# Antibody Fv replacements against a Bdellovibrionales addiction module antidote protein

The target, an addiction module antidote protein from Bdellovibrionales (possibly one domain of it): MEQNKATKSYREGLIDRLRVSEELQLEHLSSALEDDMPDVFLLALRDVVEARGLARFAEEADLNREHLYRILSKDGNPKLDSFFKILKALGFSLSLKKAA

The starting Fv, with heavy (HC) and light (LC) chains each numbered sequentially: VH: QVQLQQSDAELVKPGASVKISCKASGYTFTKFEMHWAKQKPEQGLEWIGYIDPKDGSTKYNEKFKGKATLTADKSSSTAYMQLNSLTSEDSAVYFCKRGSWDHWGQGTTLTVSS VL: DIQMTQSPASLSVSVGETVTITCRASENIEEMLAWYQQKQGKSPQLLVYAANQLEDGVPSRFSGSGSGTQYSLKINSLQSEDFGSYYCQHSGTTLLTFGGGTRLEIK

Backbone model:
């Protein structure tokens, strides 16, 4: 009966926590990268963008907010330049580590 | 401040054509698609299609292919919808809207009367 | 094409009550959903986008929630100015789809 509401509560709670903690934002993204699944990472990135405020973030990144949300969807495939633009707007950067 | 100003109400005869305008201001016209929707009394909203003002590309709801033609003029920041072969079923309020999650024009009432 | 089923079709409530309007999609729409309010004789106004993001200037008594195929708009402490029609909208990569609407009447 309330399965979808319970699931929504957990995600809504996650977004609220991400909103007030940049450290949690980084951990959320890092955990998603460990899965080696692009879809998981894109959805985690969408969570962080949503937590920052989708409309404001889209303005800062010079992107249409609807387009931004769509390219970070499960079926999204942002171009590499869009991806780096999003990370730069978040204030994050990438570094490479050698795989174990 | 984003504004979408639509042309005035139209009263036309069956078989005629009409061109409804939507003048945009307060933003960069080419950054957003312009969508159009139809609303008949006692019915909900129907999506007609969109135009991307950057390159003129369009997408239509299949129901409105052949009925509606969408164009845009970047120099005047104005989108247009032409409706052809009008019948009484085309009597409705027509809205332009910026993007999927955004502002609406004030609406243009079209009355097709014999 | 994705179908949006909105319920209830109409609702009569008193000022101060809490209202929930639901929208169900025929398939997973990944939170690509908006809610609009339309007062009589006016154009629709955006309330919520991306399922749960409140548009600037919209009172905090409005909130959206949901994921996958099921979404809700909640209005806490209903005010007299909240009457009118409410529509959900899905935006896909190629299509927009509106729910059938909910007419909210104040007792």
């Amino acid at each position: 009966m309330e399965q979808n509401k319970a699931t929504k509560s957990y995600r809504e709670g996650l977004i609220d926590r991400l909103r007030v903690s940049e450290e949690l934002q980084l951990e959320h993204l890092s955990s998603a990268l460990e899965d080696d699944m692009p879809d998981v990472f894109l959805l985690a990135l969408r969570d962080v963008v949503e937590a920052r405020g989708l409309a404001r973030f889209a303005e800062e990144a010079d992107l249409n907010r609807e387009h931004l949300y769509r390219i970070l969807s499960k079926d999204g495939n942002p171009k590499l330049d869009s991806f780096f633009k999003i990370l730069k707007a978040l204030g994050f950067s990438l570094s490479l580590k050698k795989a174990a | 401040q984003v504004q979408l100003q639509q042309s005035d109400a139209e009263l036309v005869k069956p078989g005629a054509s009409v061109k409804i305008s939507c003048k945009a201001s307060g933003y960069t016209f080419t950054k957003f698609e312009m969508h159009w929707a139809k609303q008949k009394p006692e019915q909900g909203l129907e999506w007609i299609g969109y135009i991307d003002p950057k390159d003129g590309s369009t997408k239509y709801n299949e129901k409105f292919k052949g009925k509606a033609t969408l164009t845009a003029d970047k120099s005047s920041s104005t989108a247009y919808m032409q409706l052809n072969s009008l019948t009484s079923e085309d009597s409705a309020v027509y809205f332009c809207k910026r993007g999927s999650w955004d502002h609406w024009g004030q609406g243009t009432t079209l009355t097709v009367s014999s | 094409d994705i179908q949006m089923t909105q319920s209830p079709a109409s609702l009569s409530v008193s000022v101060g009550e809490t209202v929930t309007i639901t929208c169900r999609a025929s398939e997973n729409i990944e939170e690509m959903l908006a809610w609009y309010q339309q007062k009589q004789g006016k154009s629709p106004q955006l309330l919520v986008y991306a399922a749960n993001q409140l548009e600037d200037g919209v009172p905090s008594r409005f909130s959206g929630s949901g994921s996958g195929t099921q979404y809700s708009l909640k209005i806490n402490s209903l005010q007299s100015e909240d009457f009118g029609s409410y529509y959900c909208q899905h935006s896909g990569t190629t299509l927009l789809t509106f729910g059938g609407g909910t007419r909210l009447e104040i007792k």

All structures and binding effects here are model predictions, so experiments might show something different.

## 1. LC Y49→N

LC Y49, a framework residue, rested against target L54 and R65. Replacing it made the modelled interaction far weaker, and the variant could not be placed reliably. Asparagine probably lacked the reach and flat surface to cover a leucine and an arginine's aliphatic stem.

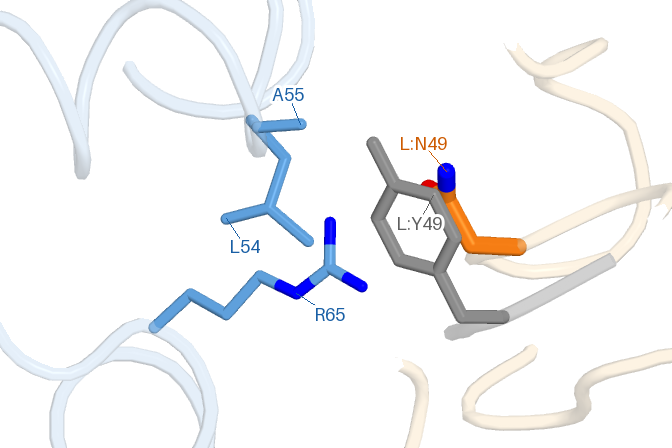
LC Y49→N near target L54, A55 and R65, with the old side chain gray, the new one orange and target residues blue. Dashes in these pictures mark polar contacts in a single prediction; the text counts only contacts that most of the models share.

## 2. LC E30→Q/G92→H

LC E30 in CDR-L1 sat near the like charge of target D75, and LC G92 in CDR-L3 made a backbone hydrogen bond to target R70. The pair was about level with the parent by the score and was not kept.

LC Q30 hydrogen-bonded to target D75 and the K74 backbone. LC H92 only grazed target R70, which lost contact with LC T93 but gained a backbone hydrogen bond with LC S91. Gains and losses may have cancelled.

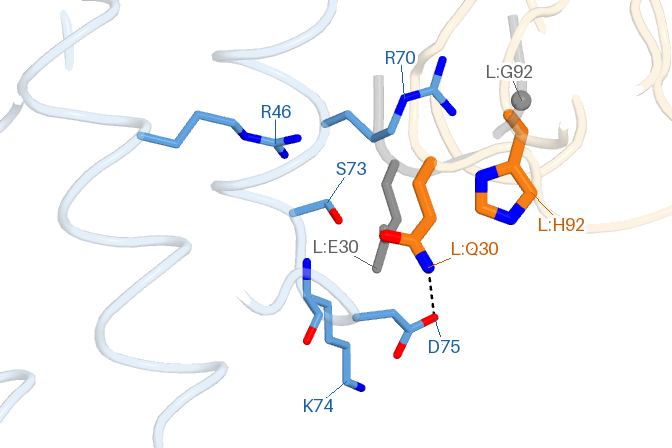
LC E30→Q/G92→H with target R46, R70, S73, K74 and D75.

## 3. HC E33→D/LC G92→L

HC E33 in CDR-H1 lay close to another acid, target E66, while LC G92 had its backbone bond to target R70. This variant was inferior by the score and had no dependable pose. Aspartate retained the negative charge, and leucine put a greasy group near an arginine, but either could have been responsible.

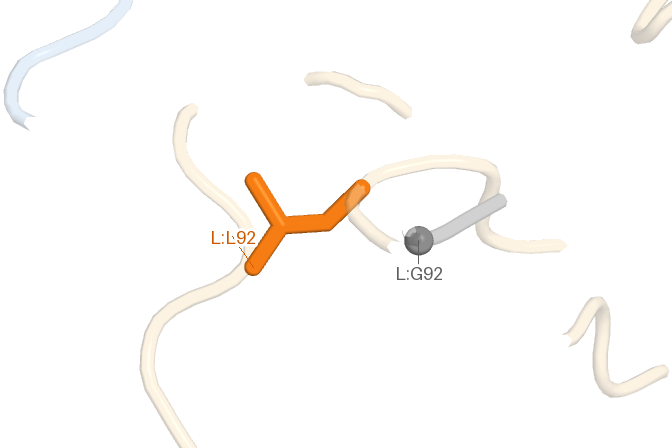
LC G92→L overlaid on the parent's pose, with no target residue close enough to draw.

## 4. LC N52→H

LC N52 in CDR-L2 had only a glancing contact with target E50. With histidine the modelled interaction got stronger, and this design became the parent. LC H52 hydrogen-bonded to that helix glutamate, probably because its ring carried a donor a little farther out than asparagine could.

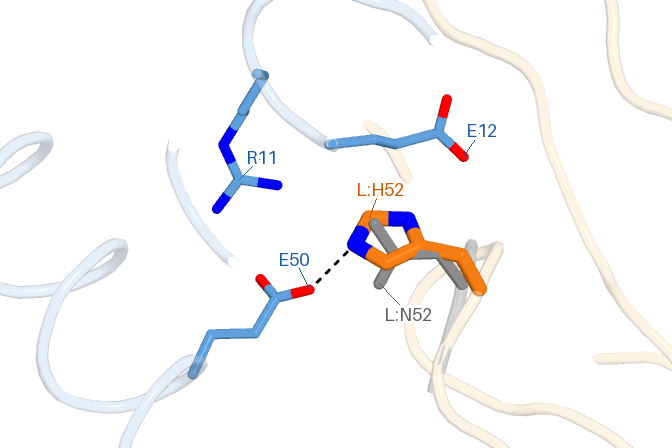
LC N52→H beside target R11, E12 and E50.

## 5. LC H52→K/S91→D

LC H52 held the hydrogen bond to target E50, and LC S91 in CDR-L3 brushed target E66 and R70. Changing both weakened the modelled interaction, so the parent stayed.

LC D91 formed a salt bridge with target R70, but LC K52 lost the E50 bond and sat near the positive target R11. Packing also dropped away between LC M32 and target E66, and between LC Q53 and target E50. These losses plausibly outweighed the new bridge.

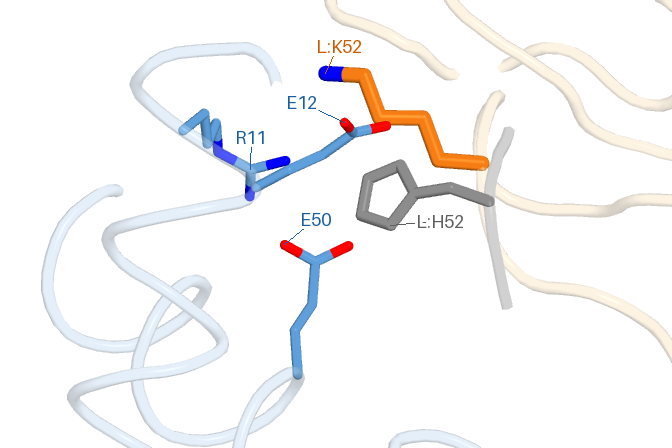
LC H52→K with target R11, E12 and E50.

## 6. HC D102→K

HC D102 in CDR-H3 was just within reach of target R65. The lysine variant came out inferior by the score, with no trustworthy placement. Reversing the charge next to an arginine likely turned attraction into repulsion.

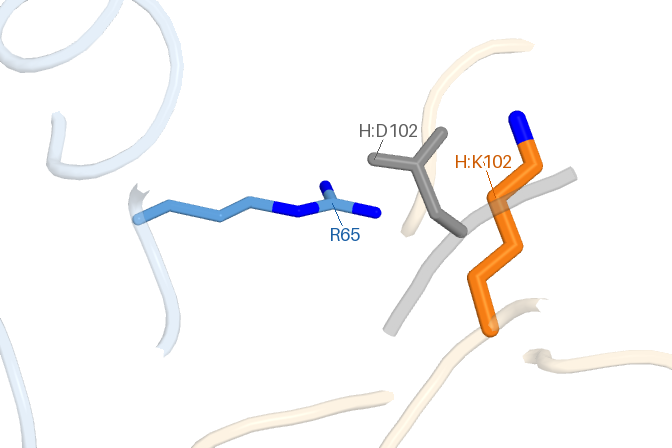
HC D102→K near target R65.

## 7. HC S100→T

HC S100 in CDR-H3 lay against target E66. Threonine left the modelled interaction essentially unchanged and was not adopted. It made the same contact, so the extra methyl group seemed to add nothing useful.

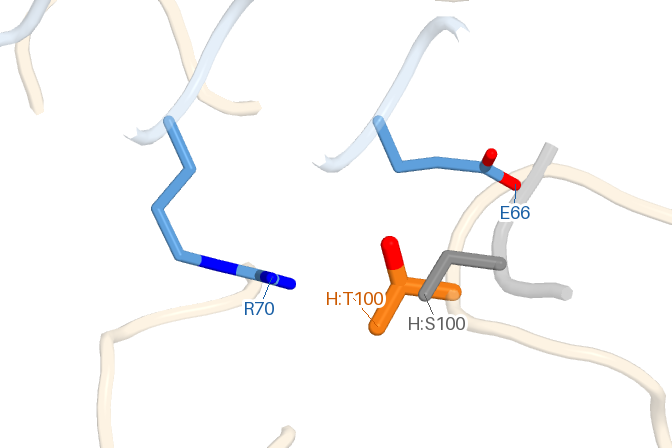
HC S100→T with target E66 and R70.

## 8. LC E30→R/A50→T

In the parent, LC E30 touched target K74 and remained near D75, while LC A50 in CDR-L2 sat against target Y69. By the score the variant was far inferior, and its pose was unresolved. Arginine may have been repelled by target K74 and R46, or branched threonine may have crowded Y69. The step did not separate these possibilities.

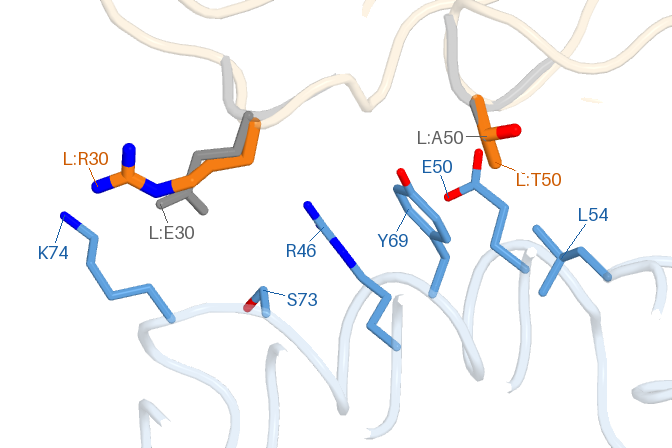
LC E30→R/A50→T overlaid on the parent's pose, with target R46, E50, L54, Y69, S73 and K74.

## 9. LC E30→Y/L96→H

LC E30 again started beside target K74 and D75, and LC L96 in CDR-L3 had no consistent target contact. The modelled interaction grew stronger, and both replacements were carried forward.

LC Y30 lay against target L43 and K74 and made a backbone hydrogen bond with R46, whereas LC H96 only skimmed target E66. Elsewhere, LC E31 gained a salt bridge to target R11, and HC K31 a backbone hydrogen bond to target N64. HC S100 and LC M32 lost their packing against target E66. Trading a repelled acid for an aromatic ring is an appealing explanation, but neither replacement was tested alone.

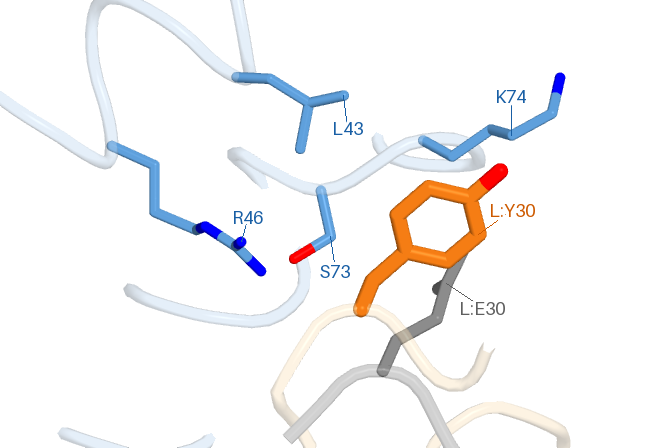
LC E30→Y among target L43, R46, S73 and K74.

## 10. LC E31→D

LC E31 in CDR-L1 formed salt bridges with target R11 and R46 and leaned on Y69. Shortening it gave a design inferior by the score, which was dropped. LC D31 kept target R11 and Y69 but lost R46. Glutamate's extra methylene was probably needed to reach both arginines.

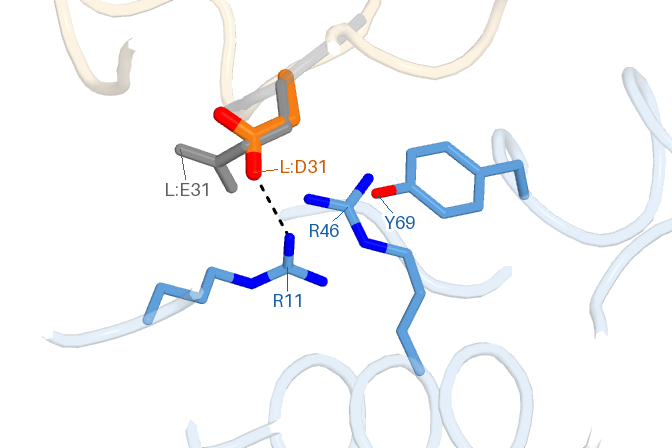
LC E31→D with target R11, R46 and Y69.

## 11. LC E55→Y/S91→Y

LC E55 in CDR-L2 made a salt bridge with target R65, and LC S91 lightly contacted target E66. The modelled interaction became much weaker, with no credible pose. The variant removed a charge partner and put a large ring where serine had fitted, and either might have been costly.

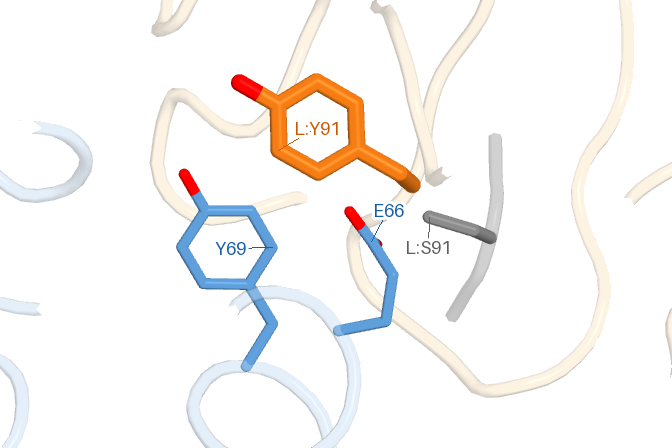
LC S91→Y near target E66 and Y69.

## 12. HC F32→Y/S100→G

HC F32 in CDR-H1 rested on target N64, a loop residue. HC S100 now hydrogen-bonded to target E66, including through backbone. This pair proved superior by the score and became the parent.

HC Y32 kept the target N64 contact, and HC G100 made backbone hydrogen bonds with target R65 and E66. The backbone bond of HC W101 moved from target R65 to E66, and HC D102 gained a salt bridge with target R65. Glycine may have let CDR-H3 settle closer to the helix, although the tyrosine could also have contributed.

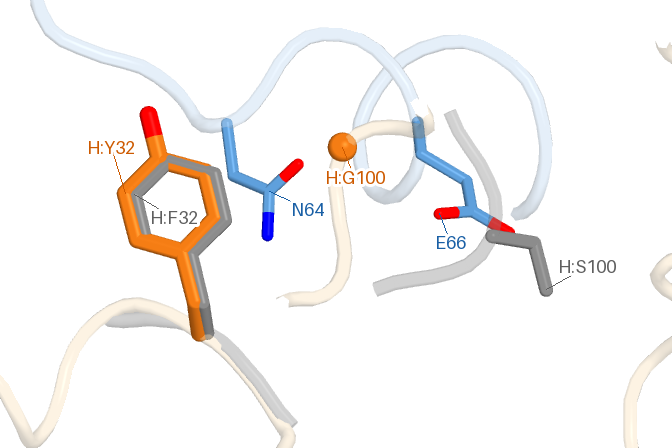
HC S100→G/F32→Y with the two designs superimposed, showing target N64 and E66.

## 13. LC S91→Y/G92→S

LC S91 by now hydrogen-bonded to target E66, while LC G92 had no lasting target contact. The result was far inferior by the score and could not be positioned with confidence. Tyrosine at LC 91 had also featured in step 11, which suggested crowding there, though both times it came with another replacement.

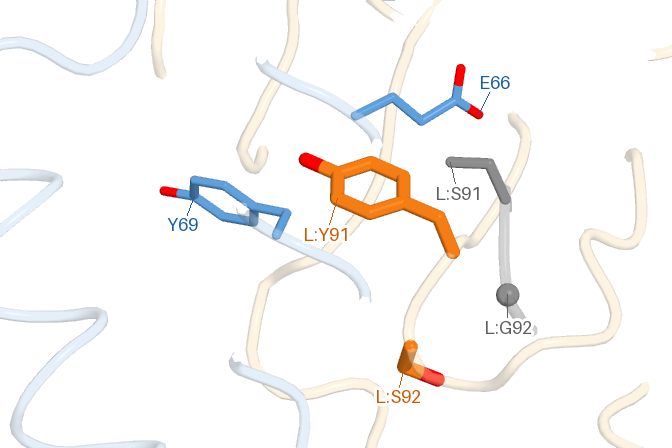
LC S91→Y/G92→S with target E66 and Y69.

## 14. LC Y49→S

LC Y49 still covered target L54 and R65. Serine weakened the modelled interaction sharply and left no reliable pose. Together with step 1, this suggested that the ring's broad surface mattered, since neither small polar side chain could stand in for it.

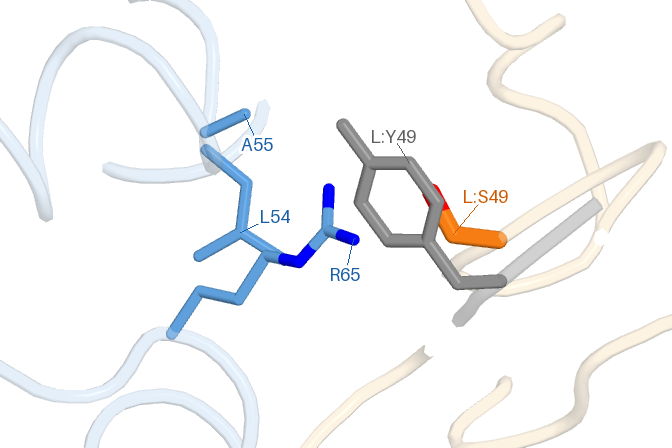
LC Y49→S overlaid on the parent's pose, with target L54, A55 and R65.

## 15. HC G99→D/LC A50→P

HC G99 in CDR-H3 made marginal contact with target E66, and LC A50 sat against target Y69. Much weaker modelled binding followed, without a convincing placement. Aspartate may have been repelled by target E66, or proline may have distorted CDR-L2. As in step 8, the LC A50 replacement was not isolated.

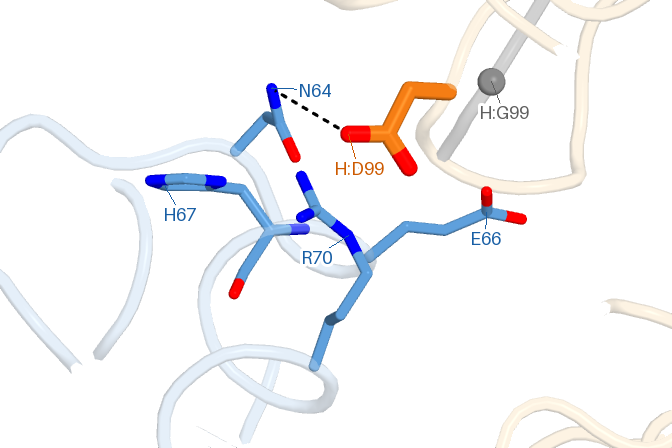
HC G99→D near target N64, E66, H67 and R70.

## The best design and what the target favors

The best design came from step 12 and carried HC F32→Y/S100→G and LC E30→Y/N52→H/L96→H. It was far superior to the start by the score, with a moderately confident predicted interface.

Its sequence: VH: QVQLQQSDAELVKPGASVKISCKASGYTFTKYEMHWAKQKPEQGLEWIGYIDPKDGSTKYNEKFKGKATLTADKSSSTAYMQLNSLTSEDSAVYFCKRGGWDHWGQGTTLTVSS VL: DIQMTQSPASLSVSVGETVTITCRASENIYEMLAWYQQKQGKSPQLLVYAAHQLEDGVPSRFSGSGSGTQYSLKINSLQSEDFGSYYCQHSGTTLHTFGGGTRLEIK

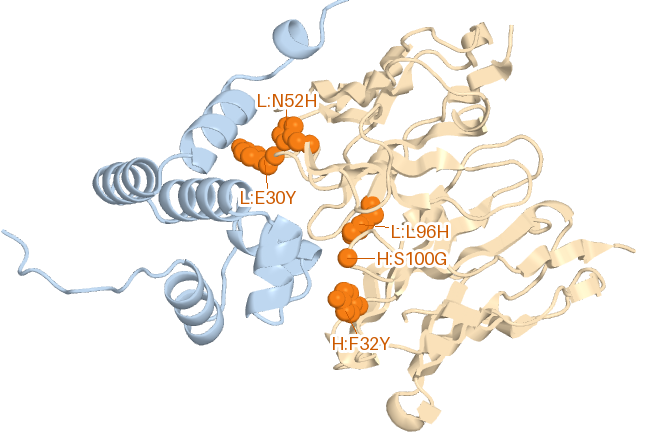
The final complex, with the target pale blue, the binder pale orange and side chains differing from the start as orange spheres.

The predictions favor aromatic cover over the helical patch at target L54, R65 and Y69. LC Y49 had the clearest evidence, and HC W101 contacted all of these residues but was never varied. LC A50 and M32 also lay against target Y69. At the edges, LC Y30 covered target L43 and K74, and HC Y32 met target N64.

They also favor well-placed acids facing the target's arginines: a full-length glutamate at LC 31 for R11 and R46, LC E55 and HC D102 for R65, and HC E33 for R70. The target's acids were met by HC K31 at D62, LC Q53 at E50, and LC S91 and the backbone of HC G100 and W101 at E66. Histidine was favored over asparagine at LC 52, although in the final model it rested on target E12 and no longer bonded to E50.

The predictions argue against small polar residues at LC 49, a shorter acid at LC 31 and a positive charge at HC 102. On weaker evidence from paired replacements, they also discourage positive residues at LC 30 or 52, a large ring at LC 91, threonine or proline at LC 50, and an acid at HC 99.